The site on this DUF1653 domain-containing protein from Lishizhenia poses a mixed chemical problem. A largely helical stretch presents aromatic and aliphatic side chains right beside charged and polar ones, so a binder has to cover greasy surface without burying a charge that lacks a partner.

Target sequence: MEHKVKDFPQYRRLFNGKSYYKITSSSEFVELQQVGEKWFCYQIKAAQYFEILRLNDMLETSDLYLEIPAQEYLTIEQQIAD

Starting antibody Fv: VH: EVQLQESGPSLVKPSQTLSLTCSVTGDSVSDNLWSWIRKFPGNKLEYMGYINQDGDTYYHPSLKSRISITRDTSKNQYYLQLNSVTTEDTATYYCASSFRYVWGAGTTVTVSS VL: DIVLTQSPATLSVTPGDSVSLSCRASQSVNNLFHWYQQKSHESPRLLIKYATFLMSGIPSRFSGSGSGTDFTLSINSVETEDFGMYFCQQFFNQYATFGGGTKLEIK

The two are predicted to dock like this:
């Protein structure tokens, strides 16, 4: 038996590279989303059905949401702060 | 691997309450989003509602006055109650794990006098 | 309610034909949209997540496209095991809804 949710934060990249995620709890995450050439930051508390499903899909560590090192996420996050 | 199995009566009389059980193995009932879905004669699917990890429920608006979804974590089961059934509630009922995208085999319930 | 309209209701094809199944939403659901297959005497099986993501174990002849209101499931060179019902599902709201289904049958 292996639990998908053990320690936070966890970091993911969408398979197409257009979103990065920092999962901060079993119900909360940050999404860095690329729109055009710009990145936007969204803080999400998963309460709606689709948010709960997305968060679970991220925790599953699949070909859809790739597990990444924290530094890969932070590099993108720094671009937004600039 | 998660597995789901529906159980309950195959025949219910009009105006009675339909009660179904979903037995879950391979996952904890408290660690998933558990759904009830039904398929009418003619192959139309209706998403009836769900119970989430925290025990909160959401129901299709057309059923909200008649439906209840509950769980028992000690038995690793969750339940459907549908009150005041009519012949229009005749369908195959599926329980499903929304996180795992796995459905039970379904149980056919006929509502007839 | 968000209504999903699938067309055609029935597709009769010969194995080897390529087909496209349409699903149209009454309002935008972004990519919060799945495709399911249900073969005779089986439970529904998820084919494609989020409009375009092919599930592991599903043959590469299946693909999904679209976003917003117009979605397409394509099957390149239909095989005999592909016959059955195909349902679209949206989950943009607080609960899911399904399309009416497309039956893929042998000609």
């Amino acid at each position: 038996m292996e639990h998908k949710v053990k320690d936070f934060p966890q970091y993911r990249r969408l398979f197409n590279g257009k979103s990065y995620y920092k999962i901060t709890s079993s119900s909360e995450f940050v999404e860095l989303q690329q729109v055009g050439e710009k990145w936007f930051c969204y803080q999400i508390k998963a309460a709606q059905y689709f948010e709960i499903l997305r968060l679970n899909d991220m925790l599953e560590t699949s070909d859809l949401y790739l597990e990444i090192p924290a530094q890969e996420y932070l590099t993108i996050e720094q671009q937004i702060a600039d | 691997e998660v597995q789901l199995q529906e159980s309950g009566p195959s025949l219910v009389k009009p105006s009675q309450t339909l009660s179904l059980t979903c037995s879950v193995t391979g996952d904890s009932v408290s660690d998933n989003l558990w759904s009830w879905i039904r398929k009418f004669p003619g192959n139309k699917l209706e998403y009836m509602g769900y119970i989430n990890q925290d025990g909160d429920t959401y129901y299709h608006p057309s059923l909200k006055s008649r439906i209840s979804i509950t769980r028992d974590t000690s038995k690793n089961q969750y339940y459907l109650q549908l009150n005041s059934v009519t012949t229009e509630d005749t369908a195959t009922y599926y329980c499903a794990s929304s996180f795992r995208y796995v459905w039970g085999a379904g149980t056919t319930v006929t509502v007839s006098s | 309610d968000i209504v999903l309209t699938q067309s055609p209701a029935t597709l009769s094809v010969t194995p080897g034909d390529s087909v496209s199944l349409s699903c149209r939403a009454s309002q935008s659901v972004n990519n919060l949209f799945h495709w399911y297959q249900q073969k005779s005497h089986e439970s529904p099986r998820l084919l494609i997540k989020y409009a375009t993501f092919l599930m592991s174990g599903i043959p590469s002849r299946f693909s999904g496209s679209g976003s917003g209101t117009d979605f397409t499931l394509s099957i390149n060179s239909v095989e005999t095991e592909d016959f059955g019902m195909y349902f679209c599902q949206q989950f943009f709201n607080q609960y899911a809804t399904f399309g009416g289904g497309t039956k893929l049958e042998i000609k």

All structures and outcomes here are computational predictions, untested by experiment. Binder residues are marked heavy or light and numbered sequentially along each chain. Each trial mutates the parent, the best design so far.

## Trial 1: light CDR-L2 and CDR-L3

Light F53H with light F92Y gives a predicted binder about as good as the start, which remains the parent. The histidine keeps the phenylalanine's contact with target D63 and L64, trading F15 for a hydrogen bond to D63. Light 92 only grazes target F50 either way. Light Q94 also engages target Q48 and the Y49 backbone, without net benefit.

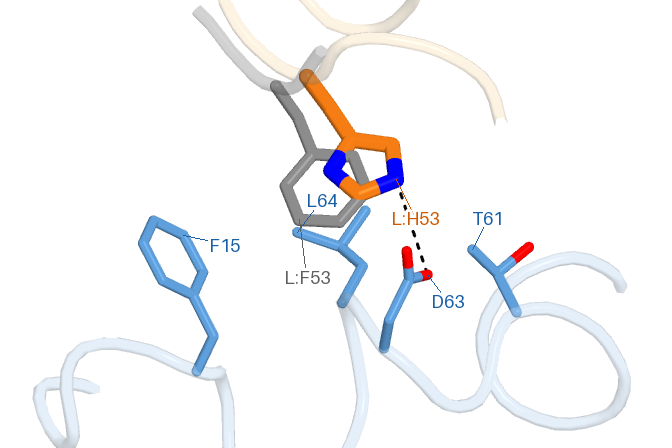
Light F53H near target F15, T61, D63 and L64, with the old side chain gray, the new one orange and target residues blue. Throughout, dashed lines are the polar contacts of just the one model drawn; the text follows the consensus of the predictions, so the two can differ.

## Trial 2: leucines in CDR-L3

Light F92L and A96L make a better predicted binder, and both carry forward. Light A96 scarcely reaches target Y49, whereas leucine rests against it; light 92 stays marginal. Heavy S98 also closes on that tyrosine, although heavy Y47 loses its hydrogen bond to it. Fuller enclosure of the ring is a plausible explanation, but the mutations are not separated.

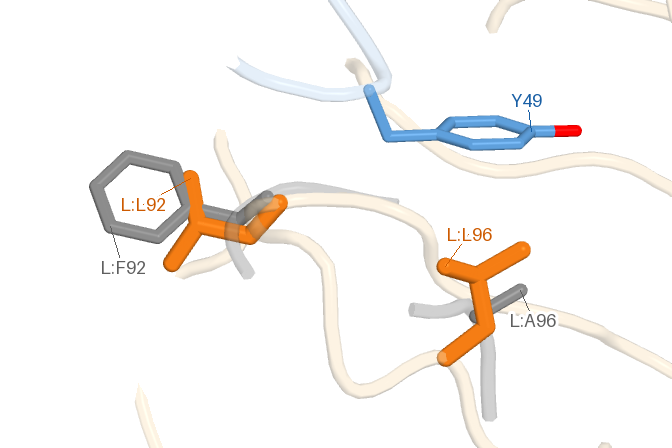
Light F92L and A96L, shown with target Y49.

## Trial 3: CDR-H2 and both third loops

With heavy Y50I, R100Y and Y101N plus light L96M, the design is a far poorer predicted binder. It has no reliable pose, so only the old contacts can be read. In the parent, heavy Y50 and light L96 lie against target Y49, heavy R100 pairs with target E60, and heavy Y101 touches target L53 and hydrogen-bonds to D57. Disturbing any of these could be costly.

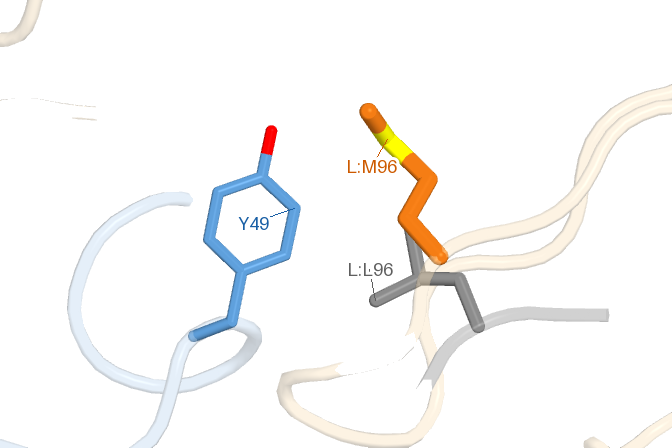
Light L96M beside target Y49.

## Trial 4: the second loops

Heavy N52T and light F53H leave predicted binding about the same, and neither is kept. Heavy 52 only brushes target I52 with either side chain. Histidine at light 53 covers target D63 and L64 as phenylalanine does, suggesting that either flat ring serves here.

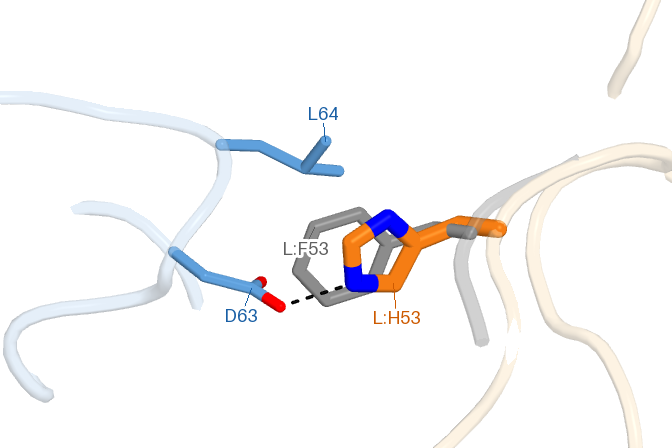
Light F53H with target D63 and L64.

## Trial 5: CDR-H1 and the light loops

A better predicted binder comes from heavy S28L with light L32F, F53H and Q94D, and it becomes the parent. Heavy L28 reaches target M1 and H3, where serine has no stable contact. Light F32 keeps target F50 and adds R54, whose flat guanidinium group suits an aromatic neighbor; light Y50 regains that arginine too.

Light H53 adds a hydrogen bond to target D63. Light D94, replacing a loosely engaged glutamine, meets target Q48 and hydrogen-bonds to the Y49 backbone. No single mutation can claim the gain.

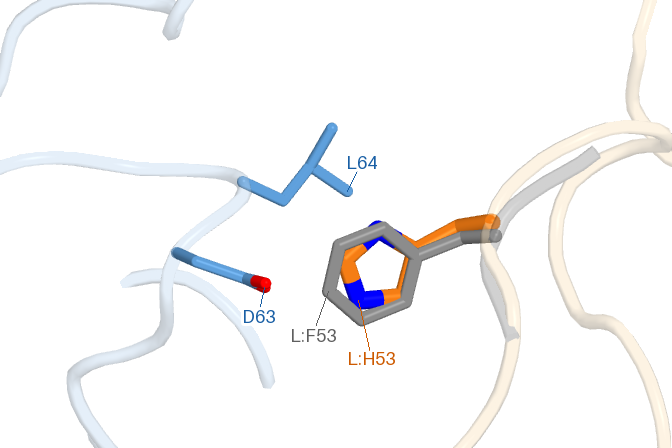
Light F53H alongside target D63 and L64.

## Trial 6: CDR-H1 and both third loops

Heavy D27S, L28M and Y101F with light L96A yield a much poorer predicted binder, which cannot be placed confidently on the target. Heavy D27 and L28 sit by the target's N terminus in the parent. The likelier losses are elsewhere: phenylalanine lacks the hydroxyl that heavy Y101 offers target D57, and alanine removes the bulk that light L96 sets against target Y49.

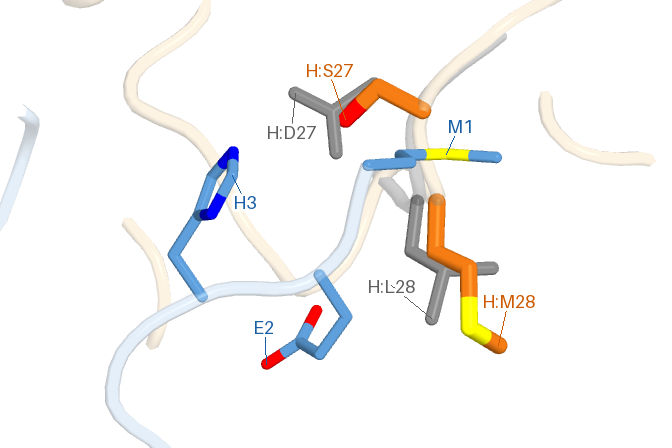
Heavy L28M and D27S near target M1, E2 and H3.

## Trial 7: loops of both chains

The variant carrying heavy L28S and Q53Y with light F32N and L96A is a far poorer predicted binder. Heavy S28 lets go of the target's N terminus, light A96 hardly reaches target Y49, and light D94 loses its backbone hydrogen bond there. Light N32 keeps target F50 and now hydrogen-bonds to R54, while heavy Y53 bonds to the target S26 backbone. The new polar contacts apparently cannot repay the lost packing.

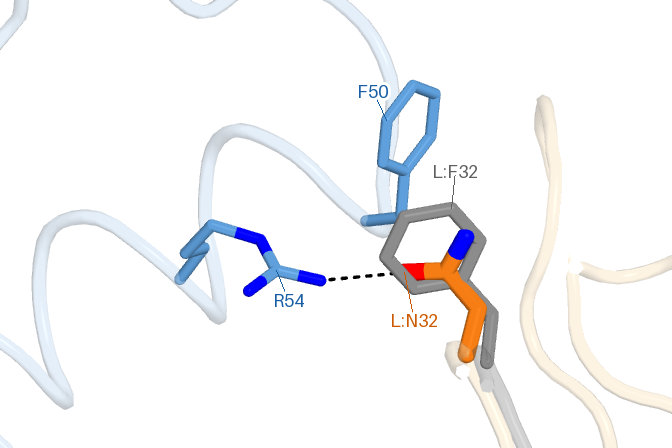
Light F32N with target F50 and R54.

## Trial 8: CDR-H1 and CDR-H3

Heavy L28S and R100K give a comparable predicted binder, so the parent stands. Lysine preserves arginine's salt bridge to target E60. Serine again gives up target M1 and H3, which suggests that this contact matters little and is unlikely to explain trial 7.

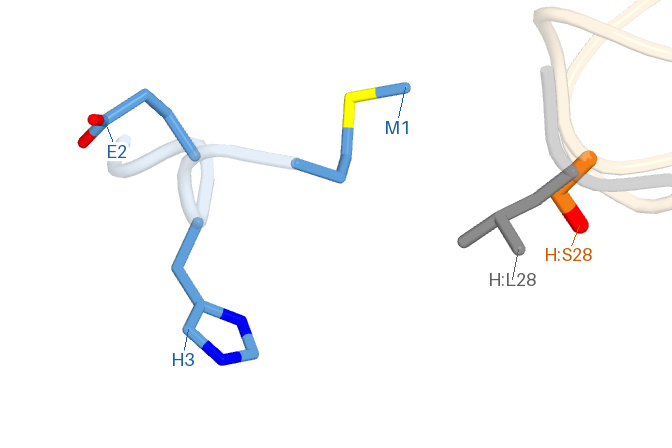
Heavy L28S near target M1, E2 and H3.

## Trial 9: CDR-H3 and CDR-L3

Heavy S98G paired with light F91Y is a much poorer predicted binder. Glycine forfeits serine's hydrogen bond and close contact with target Y49. Light Y91 still lies against target Y49, F50 and L53, but brings a hydroxyl into hydrophobic surroundings. Light Y50 also loses target R54 and its hydrogen bond to D57. A looser heavy loop or a poorly accommodated hydroxyl could each be responsible.

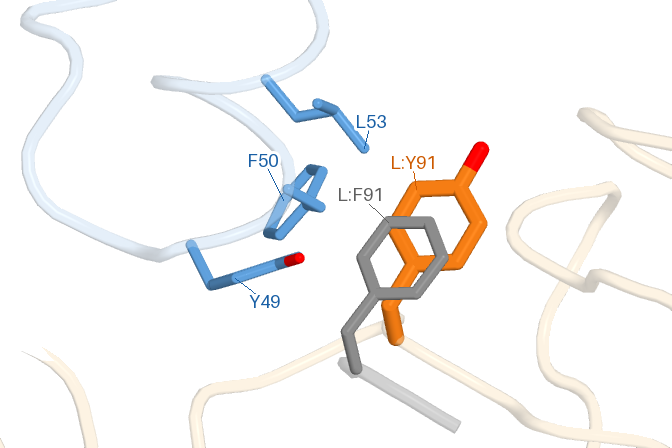
Light F91Y among target Y49, F50 and L53.

## Trial 10: charge-preserving swaps

Heavy D31E and the framework mutation light K49R make no appreciable difference to predicted binding and are not retained. Arginine maintains lysine's salt bridge with target D57. In CDR-H1, glutamate loses aspartate's hydrogen bond to target H3 and merely skims the N terminus, another hint that this edge contributes little.

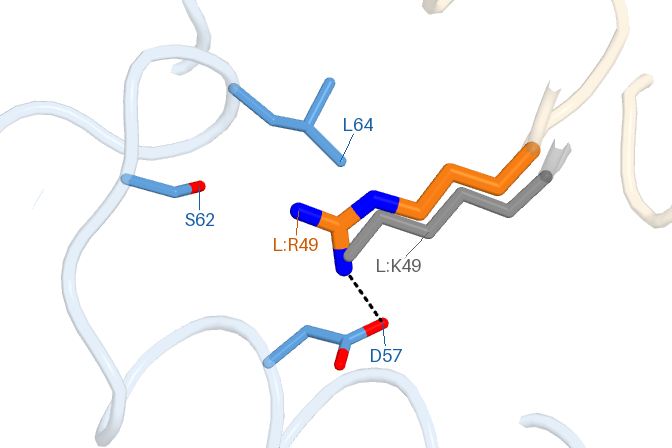
Light K49R with target D57, S62 and L64.

## Trial 11: charges in CDR-H1

Introducing heavy S30E and L33K produces a far poorer predicted binder. Heavy 30 stays at the fringe of target H3, and heavy K33 contacts target Y49 and I52 just as leucine does. The contacts alone therefore do not explain the drop. One reasonable inference is that lysine pays to shed water against this hydrophobic patch, though the glutamate may contribute.

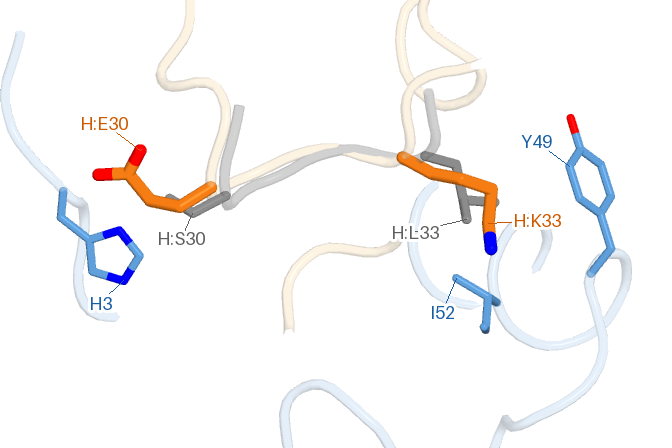
Heavy L33K and S30E with target H3, Y49 and I52.

## Trial 12: CDR-H2 and CDR-L3

Heavy N52T with light N93V is a better predicted binder and becomes the parent. The contacts offer no clear reason. Heavy 52 still only brushes target I52, valine loses asparagine's faint contact with target Q48 and Y49, and light H53 drops its hydrogen bond to target D63. Since heavy N52T appears in the neutral trial 4, the valine may be helping through loop shape, but the backgrounds differ.

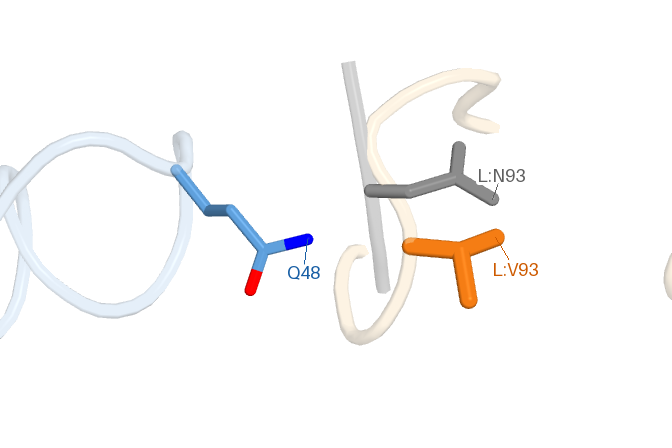
Light N93V near target Q48.

## Trial 13: CDR-H3 and CDR-L1

After heavy R100K and light N30D, predicted binding is essentially unchanged, and the parent stays. Lysine again pairs with target E60, so the positive charge seems to be what counts. Light 30 has no persistent target contact as either amide or acid.

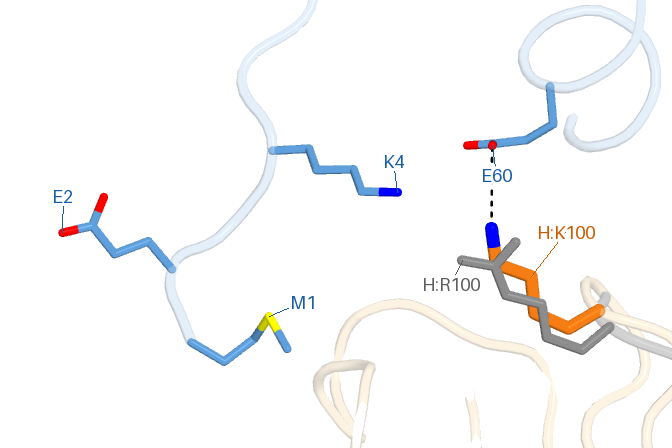
Heavy R100K with target M1, E2, K4 and E60.

## Trial 14: aromatics in CDR-H3 and CDR-L2

Heavy F99G and light Y50L result in a much poorer predicted binder. Glycine cannot replace the ring that spans target I52, L53 and N56. Light L50 disengages, giving up tyrosine's contact with target R54 and L64 and its hydrogen bond to D57. New contacts, including a hydrogen bond from heavy N32 to target N56, appear inadequate to offset the missing rings.

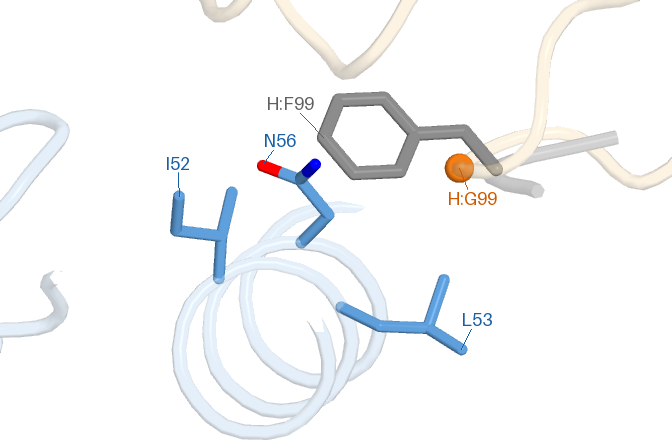
Heavy F99G beside target I52, L53 and N56.

## Trial 15: CDR-H2 and CDR-H3

Heavy Q53P and R100K give a predicted binder on a par with the parent, which is retained. Heavy 53 has no lasting target contact before or after, and lysine holds the salt bridge to target E60. Heavy L33 slips off target I52 while heavy Y101 settles against target D57, with little net effect.

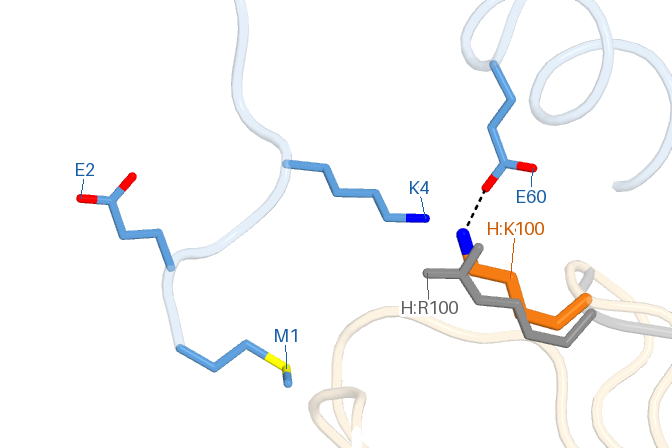
Heavy R100K near target M1, E2, K4 and E60.

## Trial 16: CDR-H1, CDR-H3 and CDR-L2

Combining heavy S35N, F99W and Y101Q with light Y50K makes a far poorer predicted binder. The pose shifts, with heavy W99 leaving target I52 and L53 for L59 and E60 while keeping N56. Heavy Q101 loses the hydrogen bond to target D57, heavy R100 loses its salt bridge, and heavy 35 remains marginal. Light K50 pairs with target D57 but abandons R54 and L64. That ion pair seems a poor exchange for aromatic coverage of the helix.

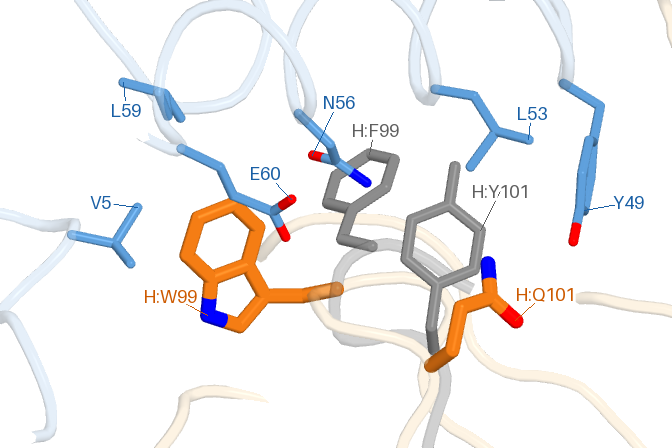
Heavy F99W and Y101Q, with the old binder laid onto the new pose, near target V5, Y49, L53, N56, L59 and E60.

## The resulting design and its interface

The best design is the one from trial 12: VH: EVQLQESGPSLVKPSQTLSLTCSVTGDLVSDNLWSWIRKFPGNKLEYMGYITQDGDTYYHPSLKSRISITRDTSKNQYYLQLNSVTTEDTATYYCASSFRYVWGAGTTVTVSS VL: DIVLTQSPATLSVTPGDSVSLSCRASQSVNNFFHWYQQKSHESPRLLIKYATHLMSGIPSRFSGSGSGTDFTLSINSVETEDFGMYFCQQFLVDYLTFGGGTKLEIK

It carries heavy S28L and N52T and light L32F, F53H, F92L, N93V, Q94D and A96L. It is a far better predicted binder than the start, although confidence in its modelled interface is only moderate.

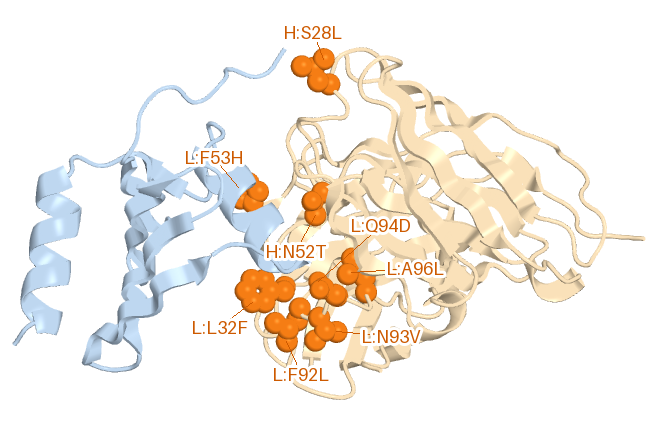
The final complex, with the target pale blue, the binder pale orange and side chains that differ from the start as orange spheres.

Because the mutations come in groups, preferences at single positions are inferences. The predictions favor a close, largely nonpolar enclosure for target Y49, built from leucines at heavy 33 and light 96, heavy Y50 and light F91. Heavy S98 hydrogen-bonds to that tyrosine, and light D94 to its backbone. Along the rest of the helix they favor aromatics: heavy F99 over target I52 and L53, light F32 against target F50 and R54, and tyrosines at heavy 101 and light 50 that combine packing with hydrogen bonds to target D57.

Lysine or arginine serves at heavy 100 and light 49, opposite target E60 and D57 respectively, and contacts with the target's N terminus look dispensable. The predictions argue against shrinking the side chains around target Y49, adding charge or a hydroxyl against the hydrophobic patch, and trading the aromatic rings for smaller or more polar groups.